The target is acyl carrier protein from Corynebacterium.

Target sequence: MLLLMTSIDSPDSGIERRTADLKTLAGILQDTTGVDASEITPDTNLVEDLHISSLSLIETTVRAEEALGVQLEDEHVLSFNTVGDFLDYVDGLRVLSAREKTGAQ

Starting binder sequence: SPFSLEDLEEFFEELEEIFDSDPSREEIIRFLEELRRSLRSPEAREIVRRMIEAVRRADFGSRAGRFSVFRQVYRFLLLMARFRRRRRRRARQ

Structure prediction before any mutation:
């Protein structure tokens, strides 16, 4: 009698948040790398496809923290290979934040 | 305002040059001391002072330690630039 996860998703589901986050991050990456945001997908490789420099990665990280409302740890950022890795990390941070603080303050 | 417009652009240019040159700890500290001296706000100067102390303690042999330092500096300058741009748009009339 339990509904499938896909049938109980709401407009605020993690899938819709991830889609919005991708759009935001792709816009930032367009600004910092010059690659058109419409060409950026979760499979896009930061080094091989975007040729992101260390400085562009720093700028991207700072702007992403502000735009997405998260705090990104340096070791994790330096470990990312793809845009999807970035999004996966953000998803995890949002889930933890939402579970801890939604009712208290 | 803690910066003139000309000073801020010069600091971004210098930061970009420093980052490209694989700088020593001492070069970063010198940059930050220069930045701190150009600031009028006690709060902004304290932020930069804390950045200098972080650089003194950073593991500059590690990529993560260097990344952390440059991210803090860049974030500070970016916030100052955004504050400046809003005032510039008004003043250009």
């Amino acid at each position: 009698m339990l509904l499938l996860m896909t049938s109980i998703d709401s407009p605020d589901s993690g899938i819709e948040r991830r889609t919005a986050d991708l759009k935001t991050l792709a816009g930032i990456l367009q600004d910092t790398t010059g690659v058109d945001a419409s060409e950026i997908t979760p499979d896009t490789n930061l080094v091989e496809d975007l040729h992101i420099s260390s400085l562009s990665l720093i700028e991207t990280t700072v702007r992403a923290e502000e735009a997405l409302g998260v705090q990104l740890e340096d070791e994790h950022v330096l470990s990312f290979n793809t845009v999807g890795d970035f999004l996966d990390y953000v998803d995890g941070l949002r889930v933890l934040s939402a579970r801890e603080k939604t009712g208290a303050q | 305002s803690p910066f003139s417009l000309e000073d801020l652009e010069e600091f971004f240019e210098e930061l970009e040059e420093i980052f490209d040159s694989d700088p020593s700890r001492e070069e970063i500290i010198r940059f930050l001391e220069e930045l701190r001296r150009s600031l009028r706000s006690p709060e902004a100067r304290e932020i930069v002072r804390r950045m200098i102390e972080a650089v003194r303690r950073a593991d500059f042999g590690s990529r993560a330690g260097r990344f952390s330092v440059f991210r803090q500096v860049y974030r500070f300058l970016l916030l100052m630039a955004r504050f400046r741009r809003r005032r510039r748009r008004r003043a250009r009339q």

All structures and binding outcomes here are computed predictions, with no experimental measurements behind them.

## Candidate 1: positions 16 and 74

Glu16→Arg + Tyr74→Ala, in binder helices 1 and 4, is predicted to impair binding relative to the starting design, which remains the reference. One substitution reverses a charge and the other removes an aromatic ring. Neither design can be placed reliably on the target, so contacts cannot explain the result.

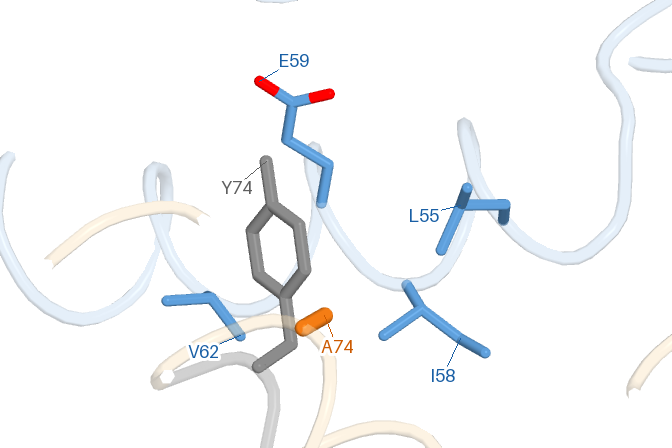
Binder Tyr74→Ala near target Leu55, Ile58, Glu59 and Val62, with the old side chain gray, the new one orange and target residues blue. These views use one predicted model apiece and draw its polar contacts as dashes; some don't hold up in repeat predictions, and the text doesn't count them.

## Candidate 2: positions 2 and 82

Pro2→Asp + Arg82→Gln leaves predicted binding essentially unchanged. The substitutions, in a binder loop and helix 4 respectively, shift the net charge in the negative direction. The binding geometry stays uncertain, and neither is kept.

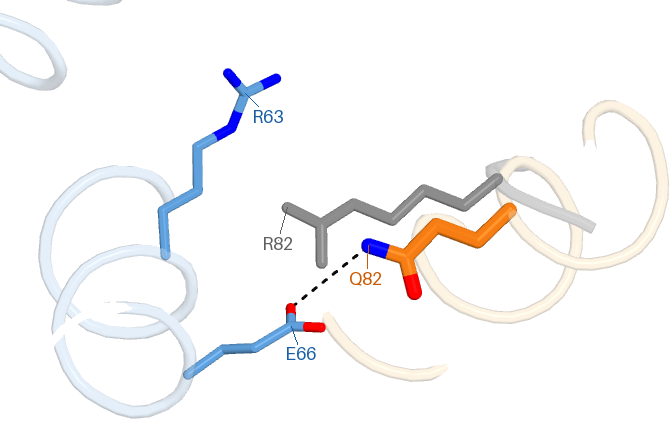
Binder Arg82→Gln with target Arg63 and Glu66.

## Candidate 3: positions 19 and 74

With Phe19→Trp + Tyr74→Trp, predicted binding is weaker. Both enlarge an aromatic side chain, in binder helices 1 and 4. Without a dependable model of the complex, the loss cannot be traced to either ring, and the starting design stays the reference.

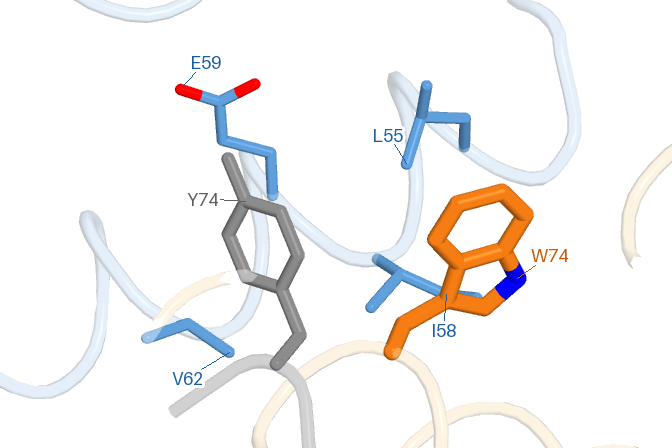
Binder Tyr74→Trp beside target Leu55, Ile58, Glu59 and Val62.

## Candidate 4: positions 68 and 71

Ser68→Ala + Arg71→Leu is computed to be unfavorable. Binder helix 4 loses a hydroxyl and a positive charge on neighboring turns. Polar groups may be useful here, but there is still no reliable placement to show what they touch. The pair is dropped.

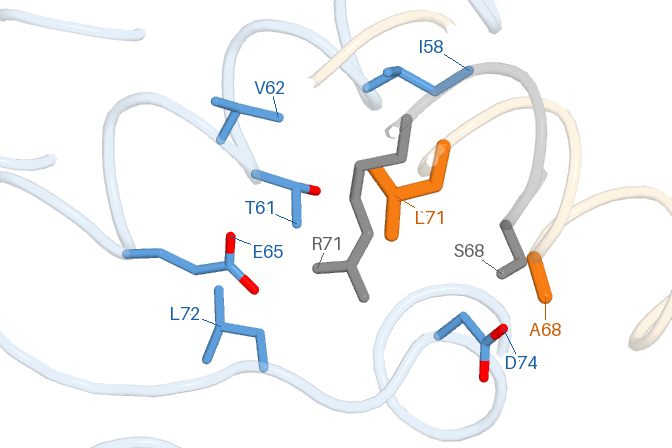
Binder Ser68→Ala + Arg71→Leu with target Ile58, Thr61, Val62, Glu65, Leu72 and Asp74.

## Candidate 5: position 71

Arg71→Lys is predicted to improve binding, and this candidate becomes the reference. The binder now takes a well-defined position on the target. From helix 4, its Lys71 lies against target Ile58 and Val62, forms salt bridges with Glu65 and Asp74, and donates a hydrogen bond to the Leu72 backbone.

Lysine plausibly suits this site because its hydrocarbon stem covers nonpolar surface while its charged tip reaches the acids. Arginine is also positive, however, and the uncertain starting geometry leaves its disadvantage unexplained.

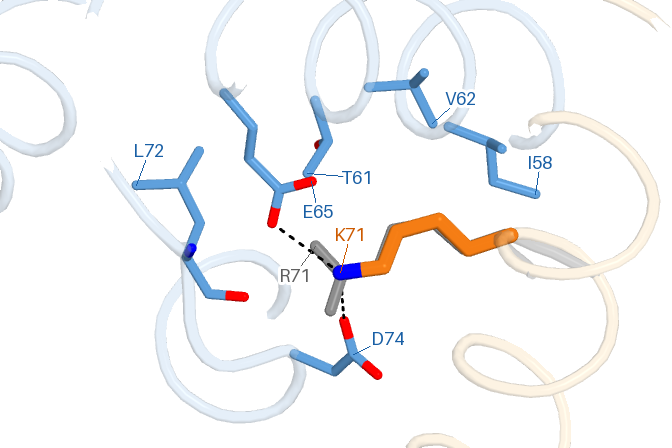
Binder Arg71→Lys among target Ile58, Thr61, Val62, Glu65, Leu72 and Asp74.

## Candidate 6: positions 16 and 75

Predicted binding is far weaker with Glu16→Asp + Arg75→Phe. In the reference, binder Glu16 rests on target Leu55, while binder Arg75 contacts target Val62 and pairs with Glu65. The candidate no longer docks convincingly and is discarded. Phenylalanine cannot form that salt bridge, a likely cost, though the shorter acid in helix 1 may also contribute.

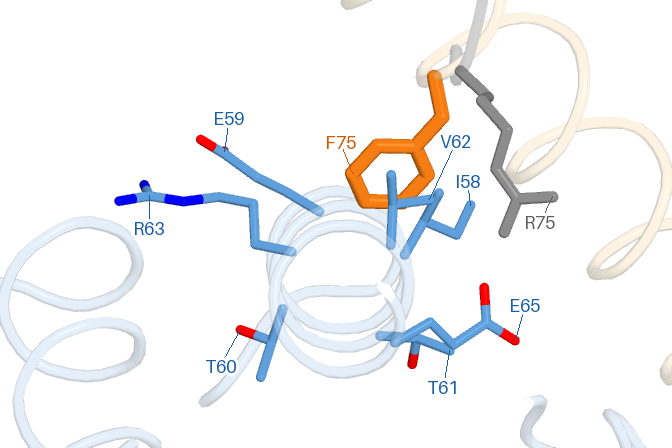
Binder Arg75→Phe laid onto the reference's pose, with target residues including Val62 and Glu65.

## Candidate 7: positions 70 and 78

Phe70→Arg + Leu78→Tyr, both in binder helix 4, is computed to be favorable and is carried forward. Binder Leu78 only grazes target Val62 and Arg63, whereas tyrosine settles against both and hydrogen-bonds to Glu66. Binder position 70 contacts target Ile58 with either side chain. Elsewhere, binder Asp20 gains a hydrogen bond to the target Leu55 backbone, and binder Phe19 leaves target Ile58.

Tyrosine's reach and hydroxyl offer a plausible explanation, but the effects of the substitutions cannot be separated.

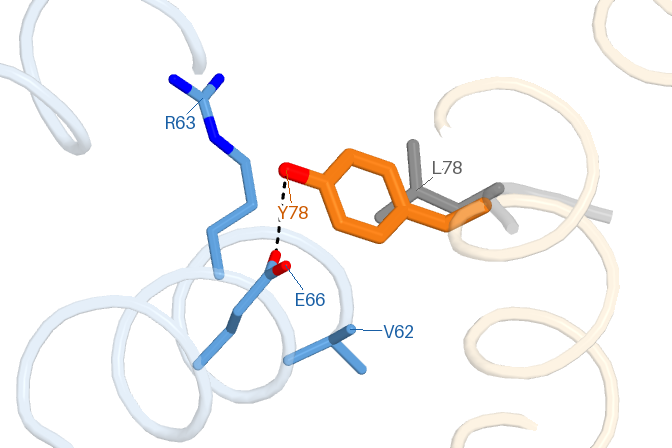
Binder Leu78→Tyr with target Val62, Arg63 and Glu66.

## Candidate 8: position 16

Glu16→Arg makes predicted binding much stronger and gives a new reference. Binder Arg16 preserves the contact with target Leu55 and adds a salt bridge to Glu59. Replacing a like charge with an opposite one near that acid probably drives the gain.

Binder Asp20 also comes to rest on target Leu55, and binder Arg70 hydrogen-bonds to target Ser54. Binder Tyr74 gives up its contact with target Leu55 and its hydrogen bond to Glu59. Candidate 1 also contains Arg16, but without Tyr74 and in an earlier background, so a combination can conceal a useful substitution.

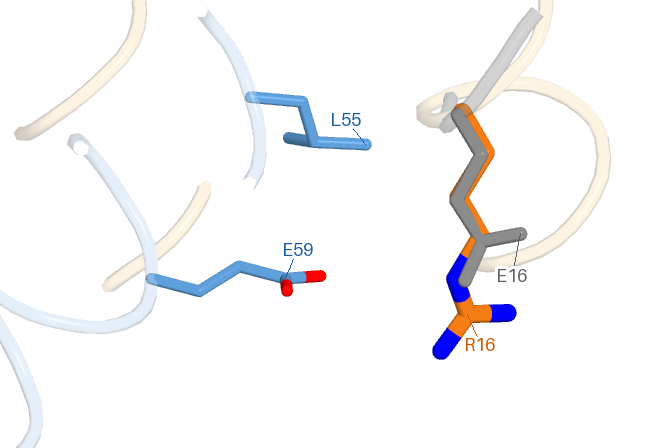
Binder Glu16→Arg beside target Leu55 and Glu59.

## Candidate 9: positions 16 and 20

Arg16→Tyr + Asp20→Glu is computed to be roughly neutral. Binder Tyr16 lies against target Leu55 and Glu59, with a hydrogen bond to Glu59 replacing the salt bridge. Binder Glu20 touches target Leu55 less than Asp20 does, while binder Phe19 gains contact with it. These gains and losses in helix 1 may cancel, and the reference is retained.

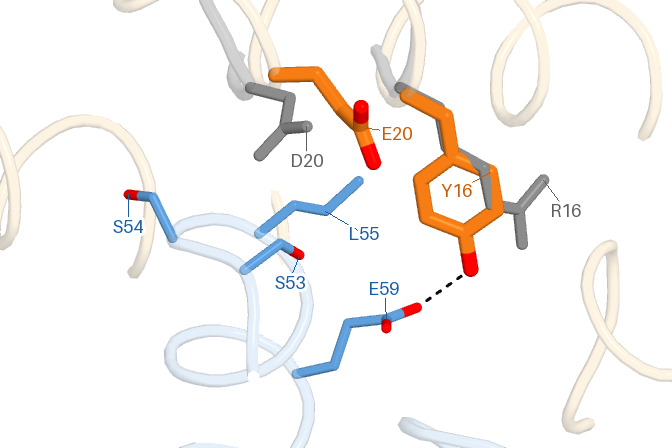
Binder Arg16→Tyr + Asp20→Glu with target Ser53, Ser54, Leu55 and Glu59.

## Candidate 10: position 71

The reversion Lys71→Arg is predicted to impair binding. Like lysine, the binder's arginine touches target Thr61, pairs with Glu65 and Asp74, and bonds to the Leu72 backbone, and it also reaches Ile58 and Val62. Binder Phe67 gains contact with target Val77, and binder Tyr78 a hydrogen bond to target Glu66. The added contacts do not explain the decline, and lysine stays.

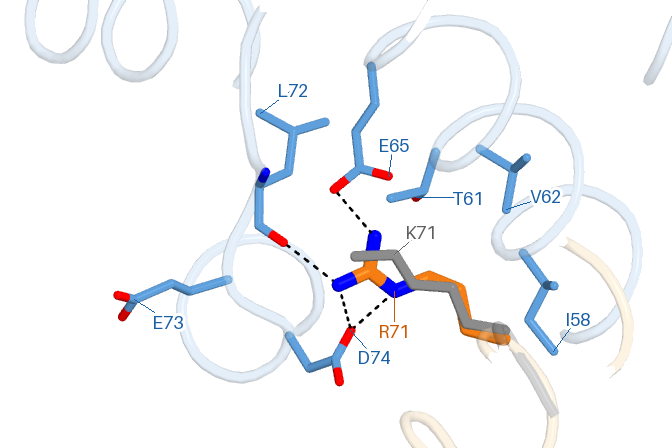
Binder Lys71→Arg with target residues including Thr61, Glu65, Leu72 and Asp74.

## Candidate 11: position 20

Predicted binding is about the same with Asp20→Ile, which is not kept. Either side chain leans from binder helix 1 onto target Leu55, and binder Phe19 joins that contact in the candidate. Isoleucine is the closer chemical match for leucine, yet extra nonpolar surface here seems to offer little.

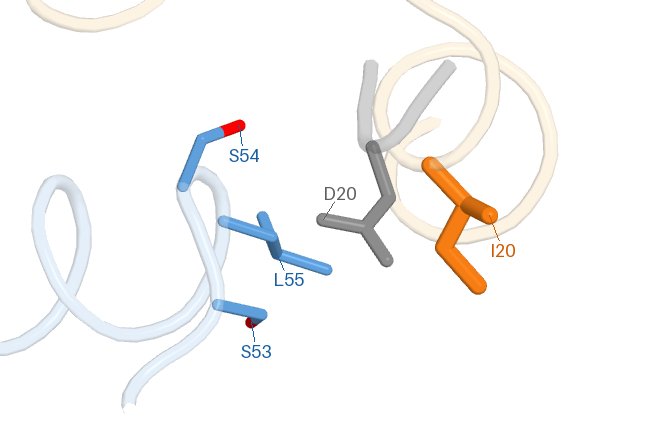
Binder Asp20→Ile near target Ser53, Ser54 and Leu55.

## Candidate 12: positions 20 and 64

Asp20→Arg + Ala64→Leu is predicted to improve binding, and both enter the reference. In binder helix 4, Ala64 reaches only target Glu75, whereas leucine spans target Asp74, Glu75 and Leu78. Binder Arg20 merely brushes target Leu55, where Asp20 makes fuller contact. Binder Phe19 now meets that leucine, and binder Arg75 adds a salt bridge to target Glu66.

Broader coverage by Leu64 may help, as may more positive charge facing an acidic target, but neither substitution is tested alone.

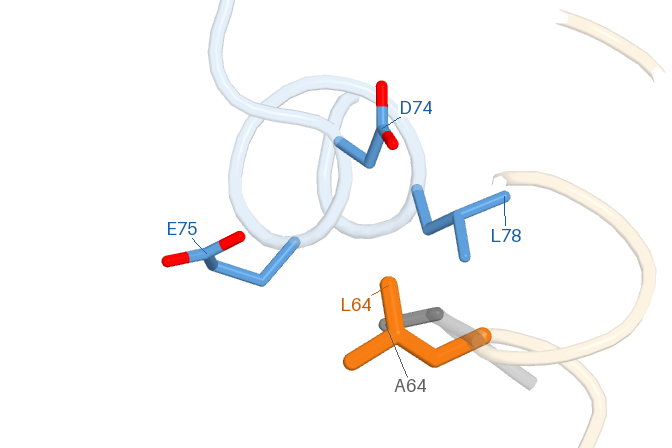
Binder Ala64→Leu with target Asp74, Glu75 and Leu78.

## Candidate 13: position 71

In this background, Lys71→Arg has no appreciable effect on predicted binding. Arginine keeps lysine's target partners and adds Ile58. Contacts around target Glu66 rearrange: binder Tyr78 gains a hydrogen bond and Arg82 a contact, while Arg75 loses its salt bridge there and Leu79 its contact. Lysine is retained, though comparison with candidates 5 and 10 suggests that its advantage depends on the surrounding sequence.

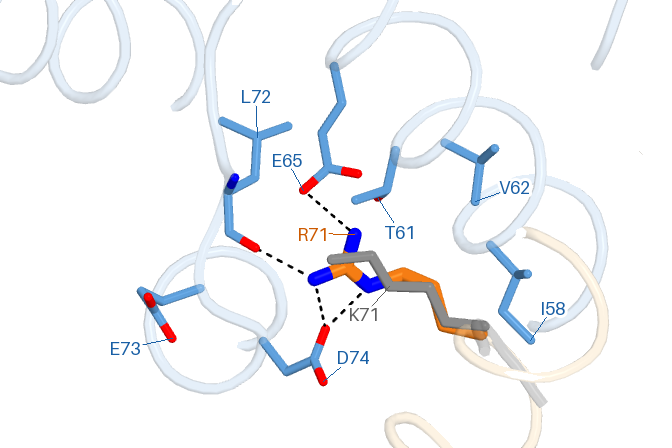
Binder Lys71→Arg with target residues including Ile58, Val62, Glu65 and Asp74.

## Candidate 14: position 75

Arg75→Tyr is computed to be unfavorable and is dropped. The binder's tyrosine still covers target Val62, but the salt bridges to Glu65 and Glu66 disappear. Binder Lys71 gains contact with target Ile58. At target Glu66, binder Tyr78 adds a hydrogen bond and Arg82 a contact, while Leu79 loses touch. These adjustments apparently cannot replace the positive charge, which is consistent with candidate 6.

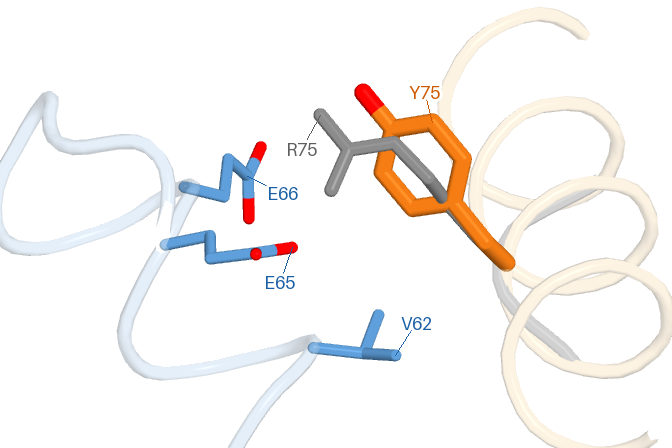
Binder Arg75→Tyr beside target Val62, Glu65 and Glu66.

## Candidate 15: position 67

With Phe67→Met, predicted binding is weaker. From binder helix 4, the phenyl ring bridges target Leu57 and Ile58 on one helix and Asp74 and Leu78 on another. Methionine reaches only target Val77 and Leu78. A broad, rigid ring seems to fill this space better than a flexible chain, and phenylalanine stays.

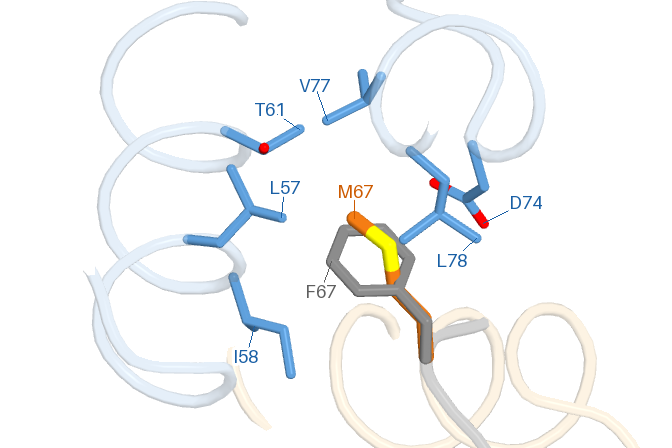
Binder Phe67→Met among target Leu57, Ile58, Thr61, Asp74, Val77 and Leu78.

## Candidate 16: positions 74 and 78

Tyr74→His + Tyr78→Ile is predicted to impair binding severely, and neither is kept. In binder helix 4, His74 retains tyrosine's contacts with target Ile58, Glu59 and Val62. Binder Ile78, however, only skims target Val62 and Glu66 and loses Arg63. Also lost are binder Phe19's contact with target Leu55, binder Lys71's with target Val62, and binder Arg75's salt bridge to target Glu66.

Reduced coverage at position 78 is a plausible cause, but the smaller ring at 74 may share responsibility.

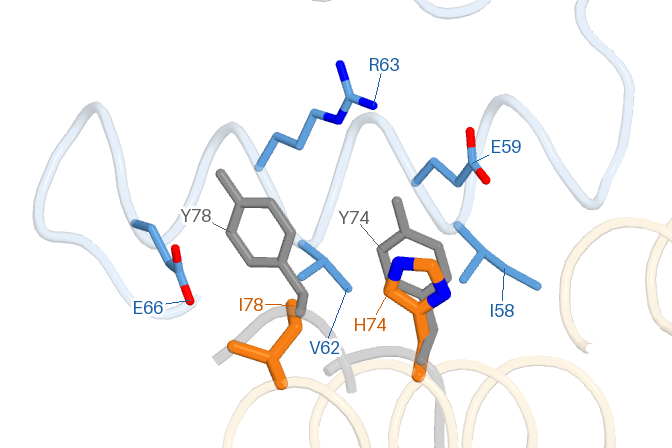
Binder Tyr74→His + Tyr78→Ile with target Ile58, Glu59, Val62, Arg63 and Glu66.

## The resulting design

Candidate 12 is the best overall, with far stronger predicted binding than the start and a confidently modelled interface. It carries Glu16→Arg + Asp20→Arg + Ala64→Leu + Phe70→Arg + Arg71→Lys + Leu78→Tyr.

Final binder sequence: SPFSLEDLEEFFEELREIFRSDPSREEIIRFLEELRRSLRSPEAREIVRRMIEAVRRADFGSRLGRFSVRKQVYRFLYLMARFRRRRRRRARQ

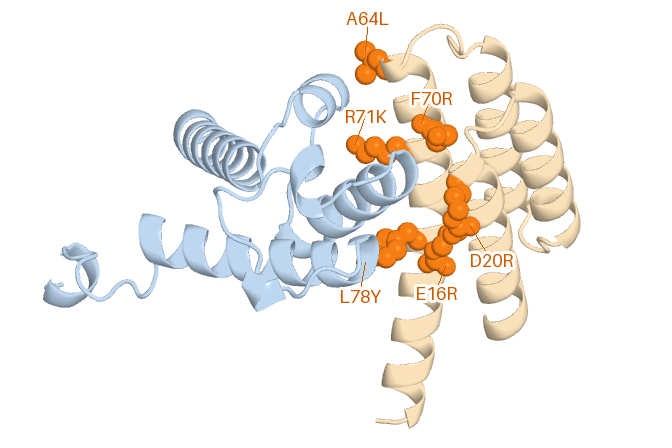
The whole final complex, with the target pale blue, the binder pale orange and side chains that differ from the start as orange spheres.

## What the predictions favor

The predictions favor a binder that covers the target's nonpolar Leu55, Ile58, Val62 and Leu78 while offering positive charges to the surrounding acids. Helix 4 carries most of the interface, supported by helix 1. Long basic side chains suit binder position 16 (arginine, facing target Glu59), position 71 (lysine, facing Glu65 and Asp74) and position 75 (arginine, facing Glu65 and Glu66).

For surface coverage, the models favor binder Phe67 and, on evidence from paired substitutions, Leu64, Tyr74 and Tyr78. Binder position 20 tolerates varied chemistry.

The predictions argue against an acid at binder position 16, an uncharged aromatic at 75, methionine at 67, and shrinking both tyrosines together. Arginine at 71 at best matches lysine despite touching more of the target, so additional contacts alone do not imply stronger predicted binding.